# Fitting a minibinder to an acyl carrier protein

A leucine stands out from the target's surface, with an aspartate and a lysine close by and more hydrophobic and acidic side chains beyond. The target is an acyl carrier protein from Nitrosomonas marina, and its partner here is a 92-residue helical minibinder.

Target sequence: MSANKVVKGILSEKLGVDRRSIRMESRIGDDLGADSLKYLEIIIALESGLDIRIEDADAEKVVTVRDLLDVVRNEVDLKRQAKAA

Starting binder sequence: MESEVGRVRLRFLRVIVEYFQNEDRSDEELEESKERVLRIAEEEGVEDHEIVDLVLEALDEIARNEDPREILRRFIDRIDRAFRRLIRRRSR

Computed backbone of the complex, before any changes:
């Protein structure tokens, strides 16, 4: 399952927004309505759903959907590399 | 400094949110969550009693209430304000 599909799915579910309205430039707080509680719920759901760890230093810097996807893809890629070794 | 404080804030808030989401919020899990808070405070050198006390109080209130979501939001706001005060004090 692609990281893009998982990220958009969780954003849609947790924030109650139509998946089709989510753009890469959408700001997770300002445009999609996430407060700190919802944002952390999203982070935790992504970690569980993809079996990855998102460091708090990385999570703190996320503003847009693109930012979140970049962090998630990096962690998924690192997990694949560790598994292949 | 400000991004380091943001990271520390998320460390504390994550403990609260993970406990909140736990379907079985047992006394054992409450105590484990409180131990995590104290360990984070020690590791990050957080000496501000206000922040630590607020986080521990939030855990107690989550444990005590059947539907703590709005109470939790109010505690998160209080913790965020406490961190903003910490940033101002360290701006020396």
């Amino acid at each position: 399952m692609s990281a893009n599909k998982v990220v958009k799915g969780i954003l849609s579910e947790k924030l109650g927004v139509d998946r089709r309205s989510i753009r890469m430039e959408s700001r997770i707080g300002d445009d999609l309505g996430a407060d700190s509680l919802k944002y952390l719920e999203i982070i935790i759901a992504l970690e569980s759903g993809l079996d990855i760890r998102i460091e708090d230093a990385d999570a703190e810097k996320v503003v847009t959907v693109r930012d979140l996807l970049d962090v998630v893809r990096n962690e998924v890629d690192l997990k694949r590399q560790a598994k292949a070794a | 400094m400000e991004s380091e404080v943001g990271r520390v804030r998320l460390r504390f808030l994550r403990v609260i949110v993970e406990y909140f989401q736990n379907e079985d919020r047992s006394d054992e899990e409450l105590e484990e969550s409180k131990e995590r808070v104290l360990r984070i405070a020690e590791e990050e050198g957080v000496e501000d009693h206000e922040i630590v006390d607020l986080v521990l109080e939030a855990l107690d209130e989550i444990a005590r209430n059947e539907d703590p979501r709005e109470i939790l939001r109010r505690f998160i706001d209080r913790i965020d304000r406490a961190f903003r005060r910490l940033i101002r004090r360290r701006s020396r």

Every structure and binding effect described here is computed, and none is measured.

That leucine is the target's L37, which forms a greasy patch with L40 and I44. Binder helix 1 crosses this patch and the acidic E47, D56 and E60, while helix 4 closes around L37. All mutations are in the binder, and each mutant is compared with the parent, the best design up to that point.

## 1. R7Y

Honestly, the R7Y mutant looks like a step backward in predicted binding. The binder's R7, on helix 1, rests against the target's D56 and A57, and tyrosine does the same. Although R7 forms no salt bridge, its positive charge may suit this acidic region better than a neutral ring does. R7 stays.

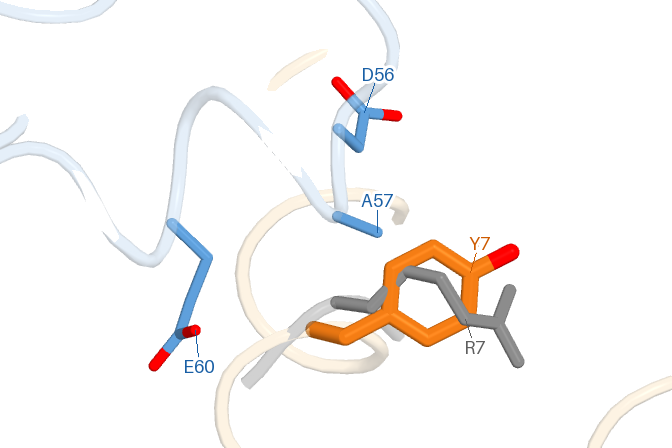
R7Y beside the target's D56, A57 and E60, with the old side chain in gray, the new one in orange and target residues in blue. Here and below, any dashes link polar atoms that lie close in one sampled model; the text counts only contacts that most of the models share.

## 2. L10K and E18F

Should L10K and E18F be made together, recognition of the target is predicted to deteriorate sharply, leaving no reliable bound arrangement. In the parent, helix 1 sets L10 against the target's L40, D56, A59 and E60, and E18 against I44, near the like-charged E47. Burying a lysine beside L40 could be costly, but the pairing hides which mutation does the damage. Neither is kept.

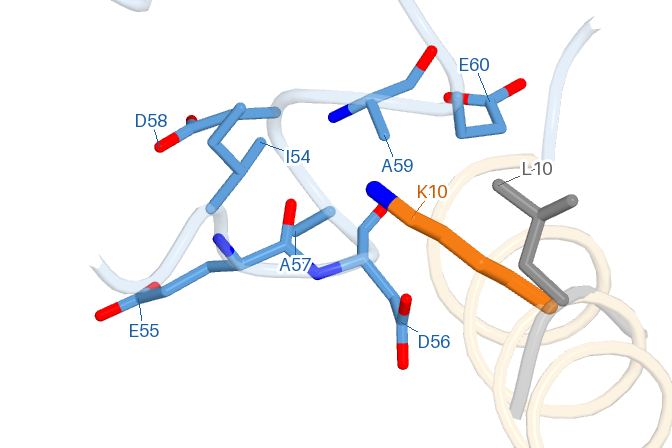
L10K laid onto the parent's pose, with target residues I54 through E60.

## 3. L10I

Predicted binding after L10I is stronger. Isoleucine keeps leucine's contacts with the target's L40, D56 and E60, though in this model it lets go of A59. The two side chains are equally large and both greasy, so the gain may come from how the different branching fits. This mutant becomes the parent.

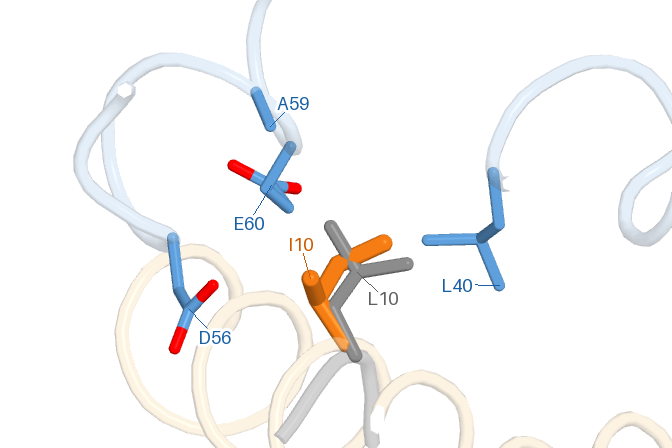
L10I among the target's L40, D56, A59 and E60.

## 4. V5I

The V5I variant is built from the new parent, and is expected to bind about equally well. Position 5 lies on helix 1, but neither side chain consistently reaches the target, so the extra carbon probably has nothing to act on. V5 stays.

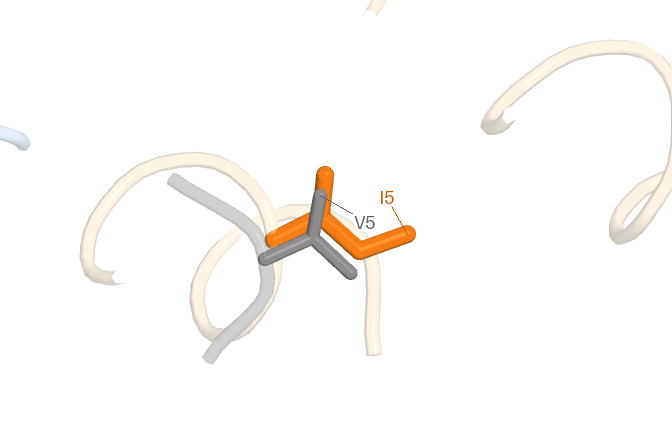
V5I, with no target residue near enough to draw.

## 5. R14N and R73H

With R14N and R73H, the mutant honestly looks like a big step backward, and the prediction cannot place it on the target with confidence. The binder's R14 forms salt bridges with the target's E47 and D56 and a hydrogen bond to the I54 backbone. R73, on helix 4, pairs with the target's D35. Both replacements are shorter and largely uncharged, so either could be responsible. Both arginines stay.

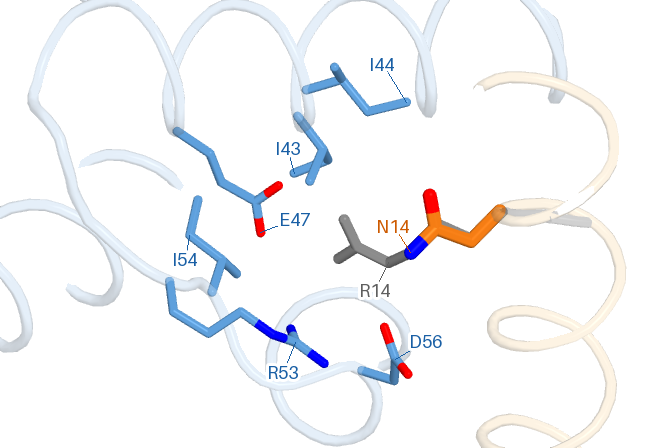
R14N laid onto the parent's pose, with the target's I43, I44, E47, R53, I54 and D56.

## 6. Q21L and D80L

Should Q21L and D80L be combined, modelled recognition falls steeply, and no dependable complex emerges. In the parent, Q21 on helix 1 only grazes the target's E41 and I44, while D80 on helix 4 hydrogen-bonds to the target's S36. Leucine cannot make that bond, but this mutant alone cannot apportion the blame. The parent is unchanged.

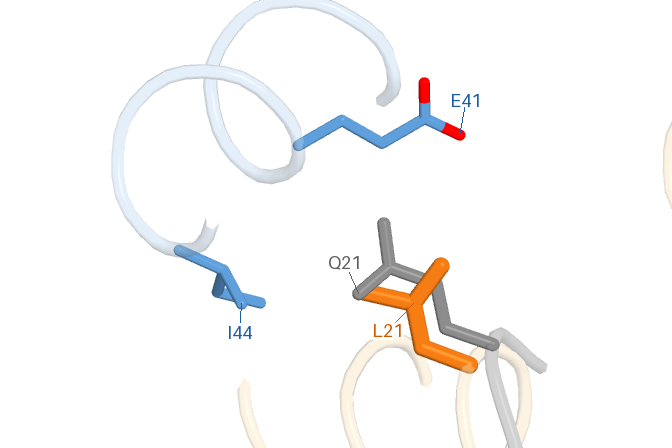
Q21L near the target's E41 and I44.

## 7. R9H

Computed binding after R9H is weaker. The binder's R9 reaches from helix 1 to hydrogen-bond with the target's S36, which the shorter histidine merely brushes. The binder's V17 and I76 also lose their hold on the target's L37, suggesting that the bond helps seat both helices. R9 stays.

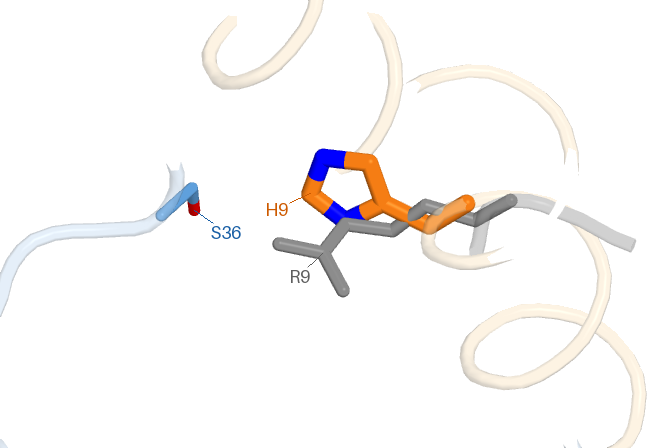
R9H beside the target's S36.

## 8. I10A and F20L

The variant carrying I10A and F20L is predicted to be a much weaker binder than its parent, with no trustworthy placement on the target. Both mutations shrink hydrophobic side chains on helix 1: I10 meets the target's L40, D56 and E60, and F20 covers L37. Gaps at either site could explain the loss. Both mutations are dropped.

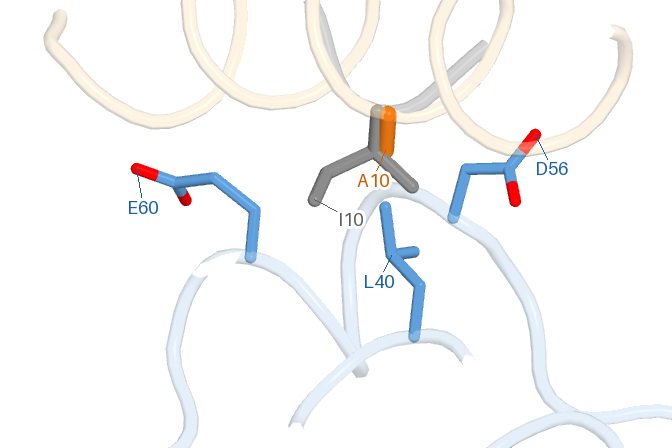
I10A laid onto the parent's pose, with the target's L40, D56 and E60.

## 9. R14L

Honestly, the R14L mutant looks like a major setback, with no convincing complex predicted. Leucine can replace neither the salt bridges to the target's E47 and D56 nor the hydrogen bond to the I54 backbone. This time position 14 changes alone, so the arginine appears to be an anchor, despite lying near the target's positive R53. It stays.

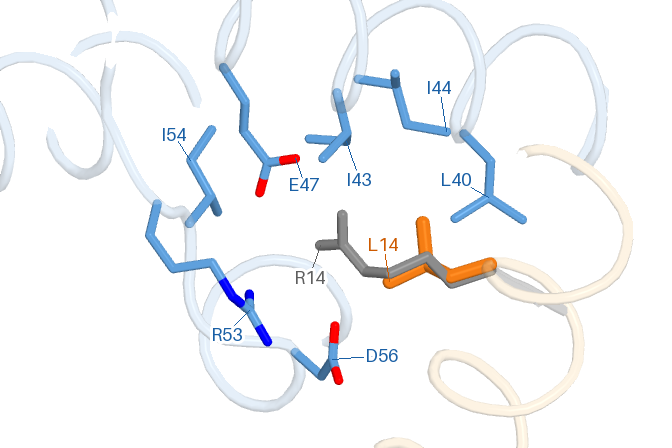
R14L laid onto the parent's pose, with the target's L40, I43, I44, E47, R53, I54 and D56.

## 10. Q21L

Should Q21L be made alone, recognition of the target is expected to improve. Where glutamine only skims the target's E41 and I44, leucine settles against them, plausibly extending the hydrophobic interface. The loss in mutant 6 therefore points to D80L, by itself or in combination. The Q21L mutant becomes the parent.

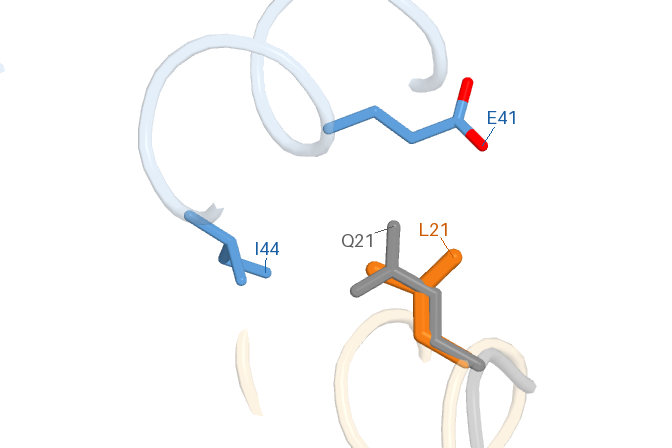
Q21L next to the target's E41 and I44.

## 11. L72E

Modelled binding after L72E is weaker. Glutamate on helix 4 still touches the target's L37, but offers a charge where leucine offers a greasy surface. The mismatch seems to spread, since the binder's F20 leaves L37 and R73 loses its salt bridge with the target's D35. L72 stays.

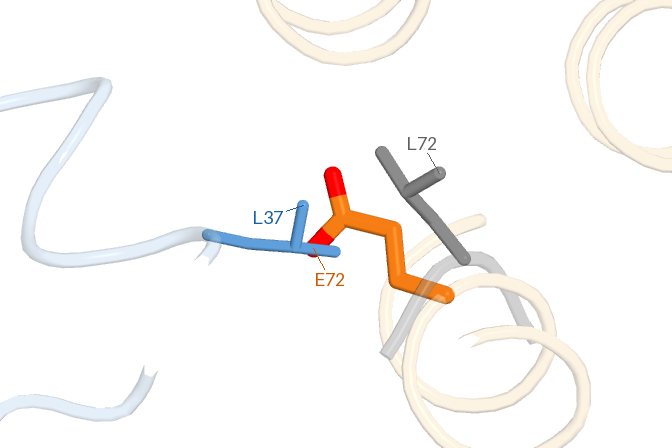
L72E beside the target's L37.

## 12. M1S and R69E

The M1S and R69E variant is predicted to be a stronger binder than its parent. At the binder's tip, M1 grazes the target's E60, while serine makes no lasting contact. On helix 4, R69 forms a salt bridge with the target's E41 but sits near the positive K38. Glutamate gives up the bridge, escapes the repulsion and leans on L37. That trade may explain the gain, but neither mutation is tested alone. Both pass into the new parent.

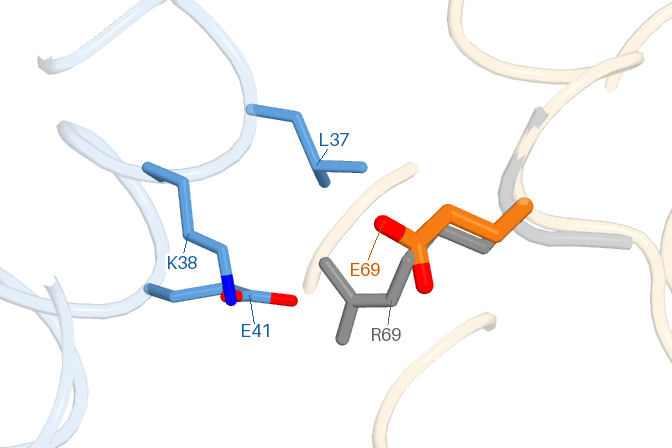
R69E with the target's L37, K38 and E41.

## 13. G6K and V17I

Honestly, the mutant with G6K and V17I looks far worse in the prediction. On helix 1, lysine only brushes the target's E60, as glycine does, and isoleucine keeps valine's contacts with L37, L40 and I44. However, the binder's R7 loses D56, E18 loses I44 and F20 loses L37. Added bulk at either position may nudge the helix out of place. Neither mutation is kept.

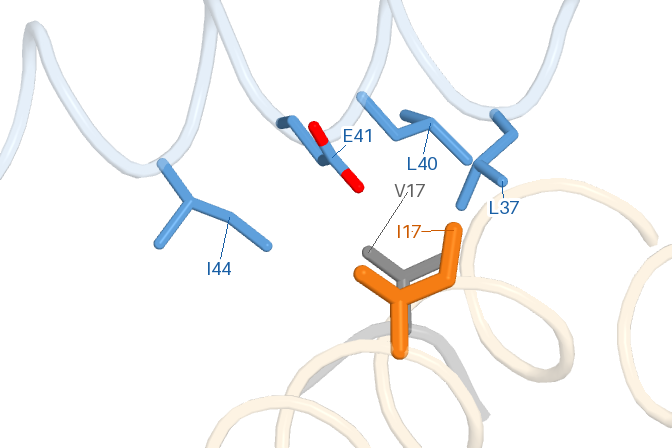
V17I among the target's L37, L40, E41 and I44.

## 14. R7M and R73E

Should R7M and R73E be made, predicted recognition deteriorates badly. Methionine preserves R7's contacts with the target's D56 and A57, without the charge. E73 still touches L37 and no longer repels the target's K38, but the salt bridge with D35 becomes a meeting of like charges. That reversal is a plausible culprit, though R7M may contribute. The parent stands.

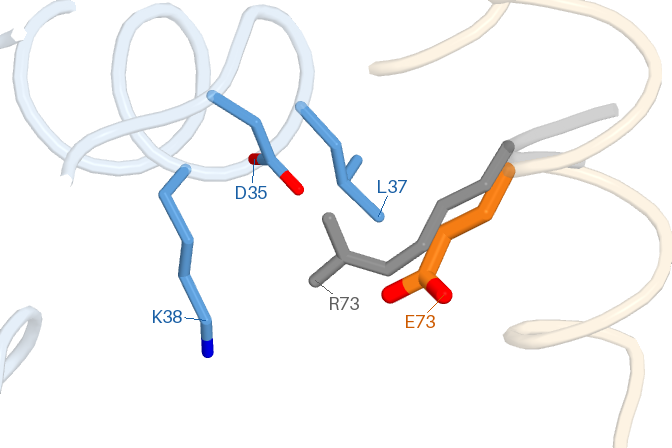
R73E with the target's D35, L37 and K38.

## 15. S91A

Expected binding after S91A is about the same. This position, at the end of helix 4, stays clear of the target with either side chain, so losing a hydroxyl seems to matter little. S91 stays.

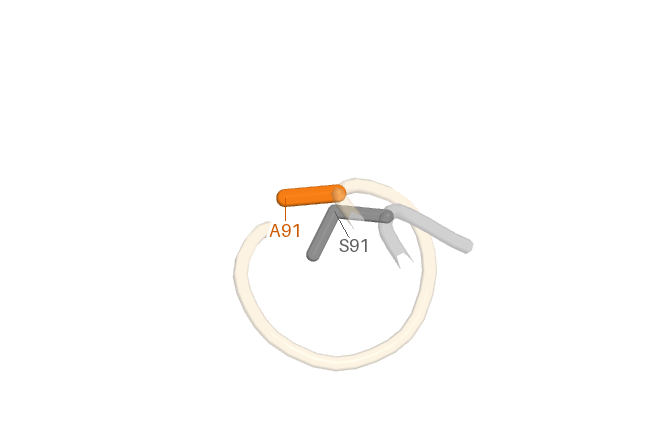
S91A, with no target residue within drawing range.

## 16. R92Q

The R92Q variant is predicted to be neither appreciably stronger nor weaker than its parent. Neither arginine nor glutamine at the binder's terminus holds on to the target, suggesting that charge helps only where it is well placed. R92 stays.

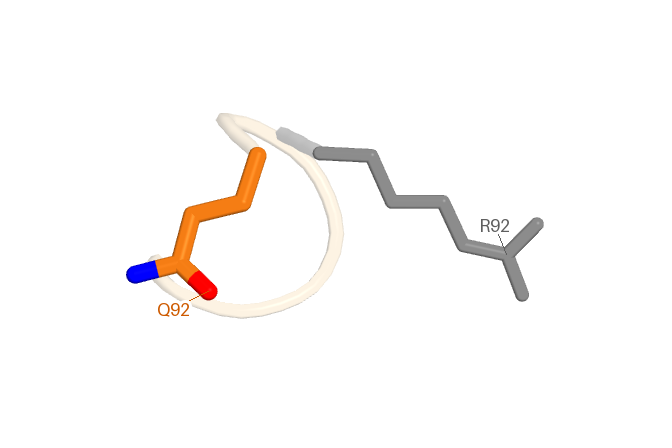
R92Q, with no target residue close enough to show.

## 17. R7L and V17I

With R7L and V17I, the mutant honestly looks like a large step backward in computed binding. L7 still lies against the target's D56 and A57, while I17 keeps L37 and L40 but loses I44. Both mutants containing V17I fare badly, and all those replacing R7 lose ground, so either mutation could be at fault. Both are discarded.

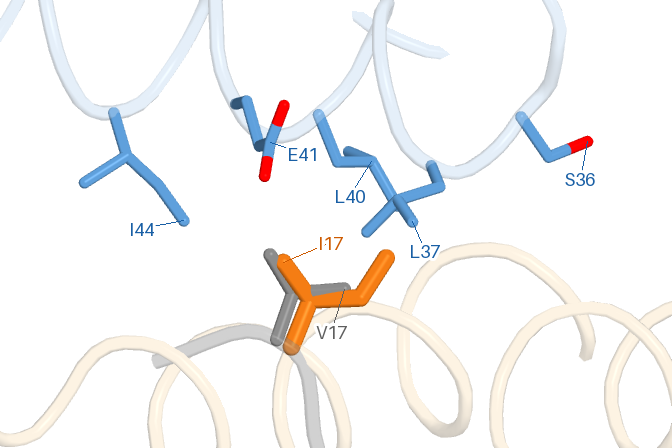
V17I with the target's S36, L37, L40, E41 and I44.

## What the target wants

The best design is mutant 12, which carries M1S, L10I, Q21L and R69E. It is predicted to bind far better than the starting design, through a confidently modelled interface.

Final binder sequence: SESEVGRVRIRFLRVIVEYFLNEDRSDEELEESKERVLRIAEEEGVEDHEIVDLVLEALDEIARNEDPEEILRRFIDRIDRAFRRLIRRRSR

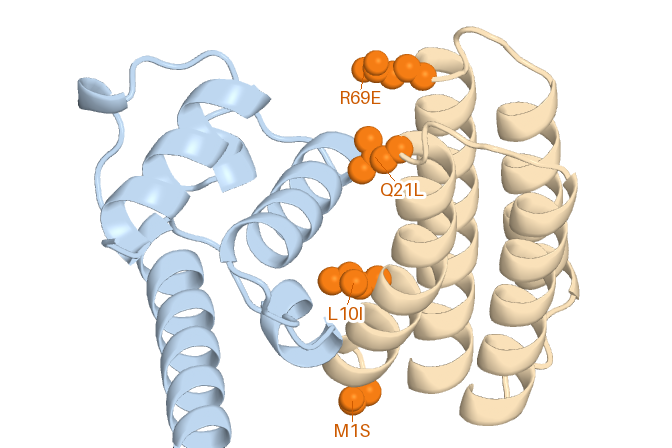
The final complex, with the target in pale blue, the binder in pale orange and the side chains that differ from the start as orange spheres.

The predictions favor hydrophobic cover for the target's L37, L40 and I44, supplied by the binder's L13, V17, F20, L21, L72 and I76. Leucine beats glutamine at 21, and isoleucine beats leucine at 10, which in the final model lies against the target's D56, A59 and E60.

Around that core, they favor arginines on the binder: above all R14 for the target's E47, D56 and I54 backbone, then R9 for S36 and R7 beside D56. Evidence from paired mutations also supports keeping R73 opposite the target's D35 and D80 near S36, and placing glutamate at 69, near K38.

The predictions argue against removing these arginines or putting an acid at 72 and, less certainly, against enlarging V17 or shrinking I10 and F20. The substitutions tried at 5, 91 and 92, away from the interface, make little predicted difference.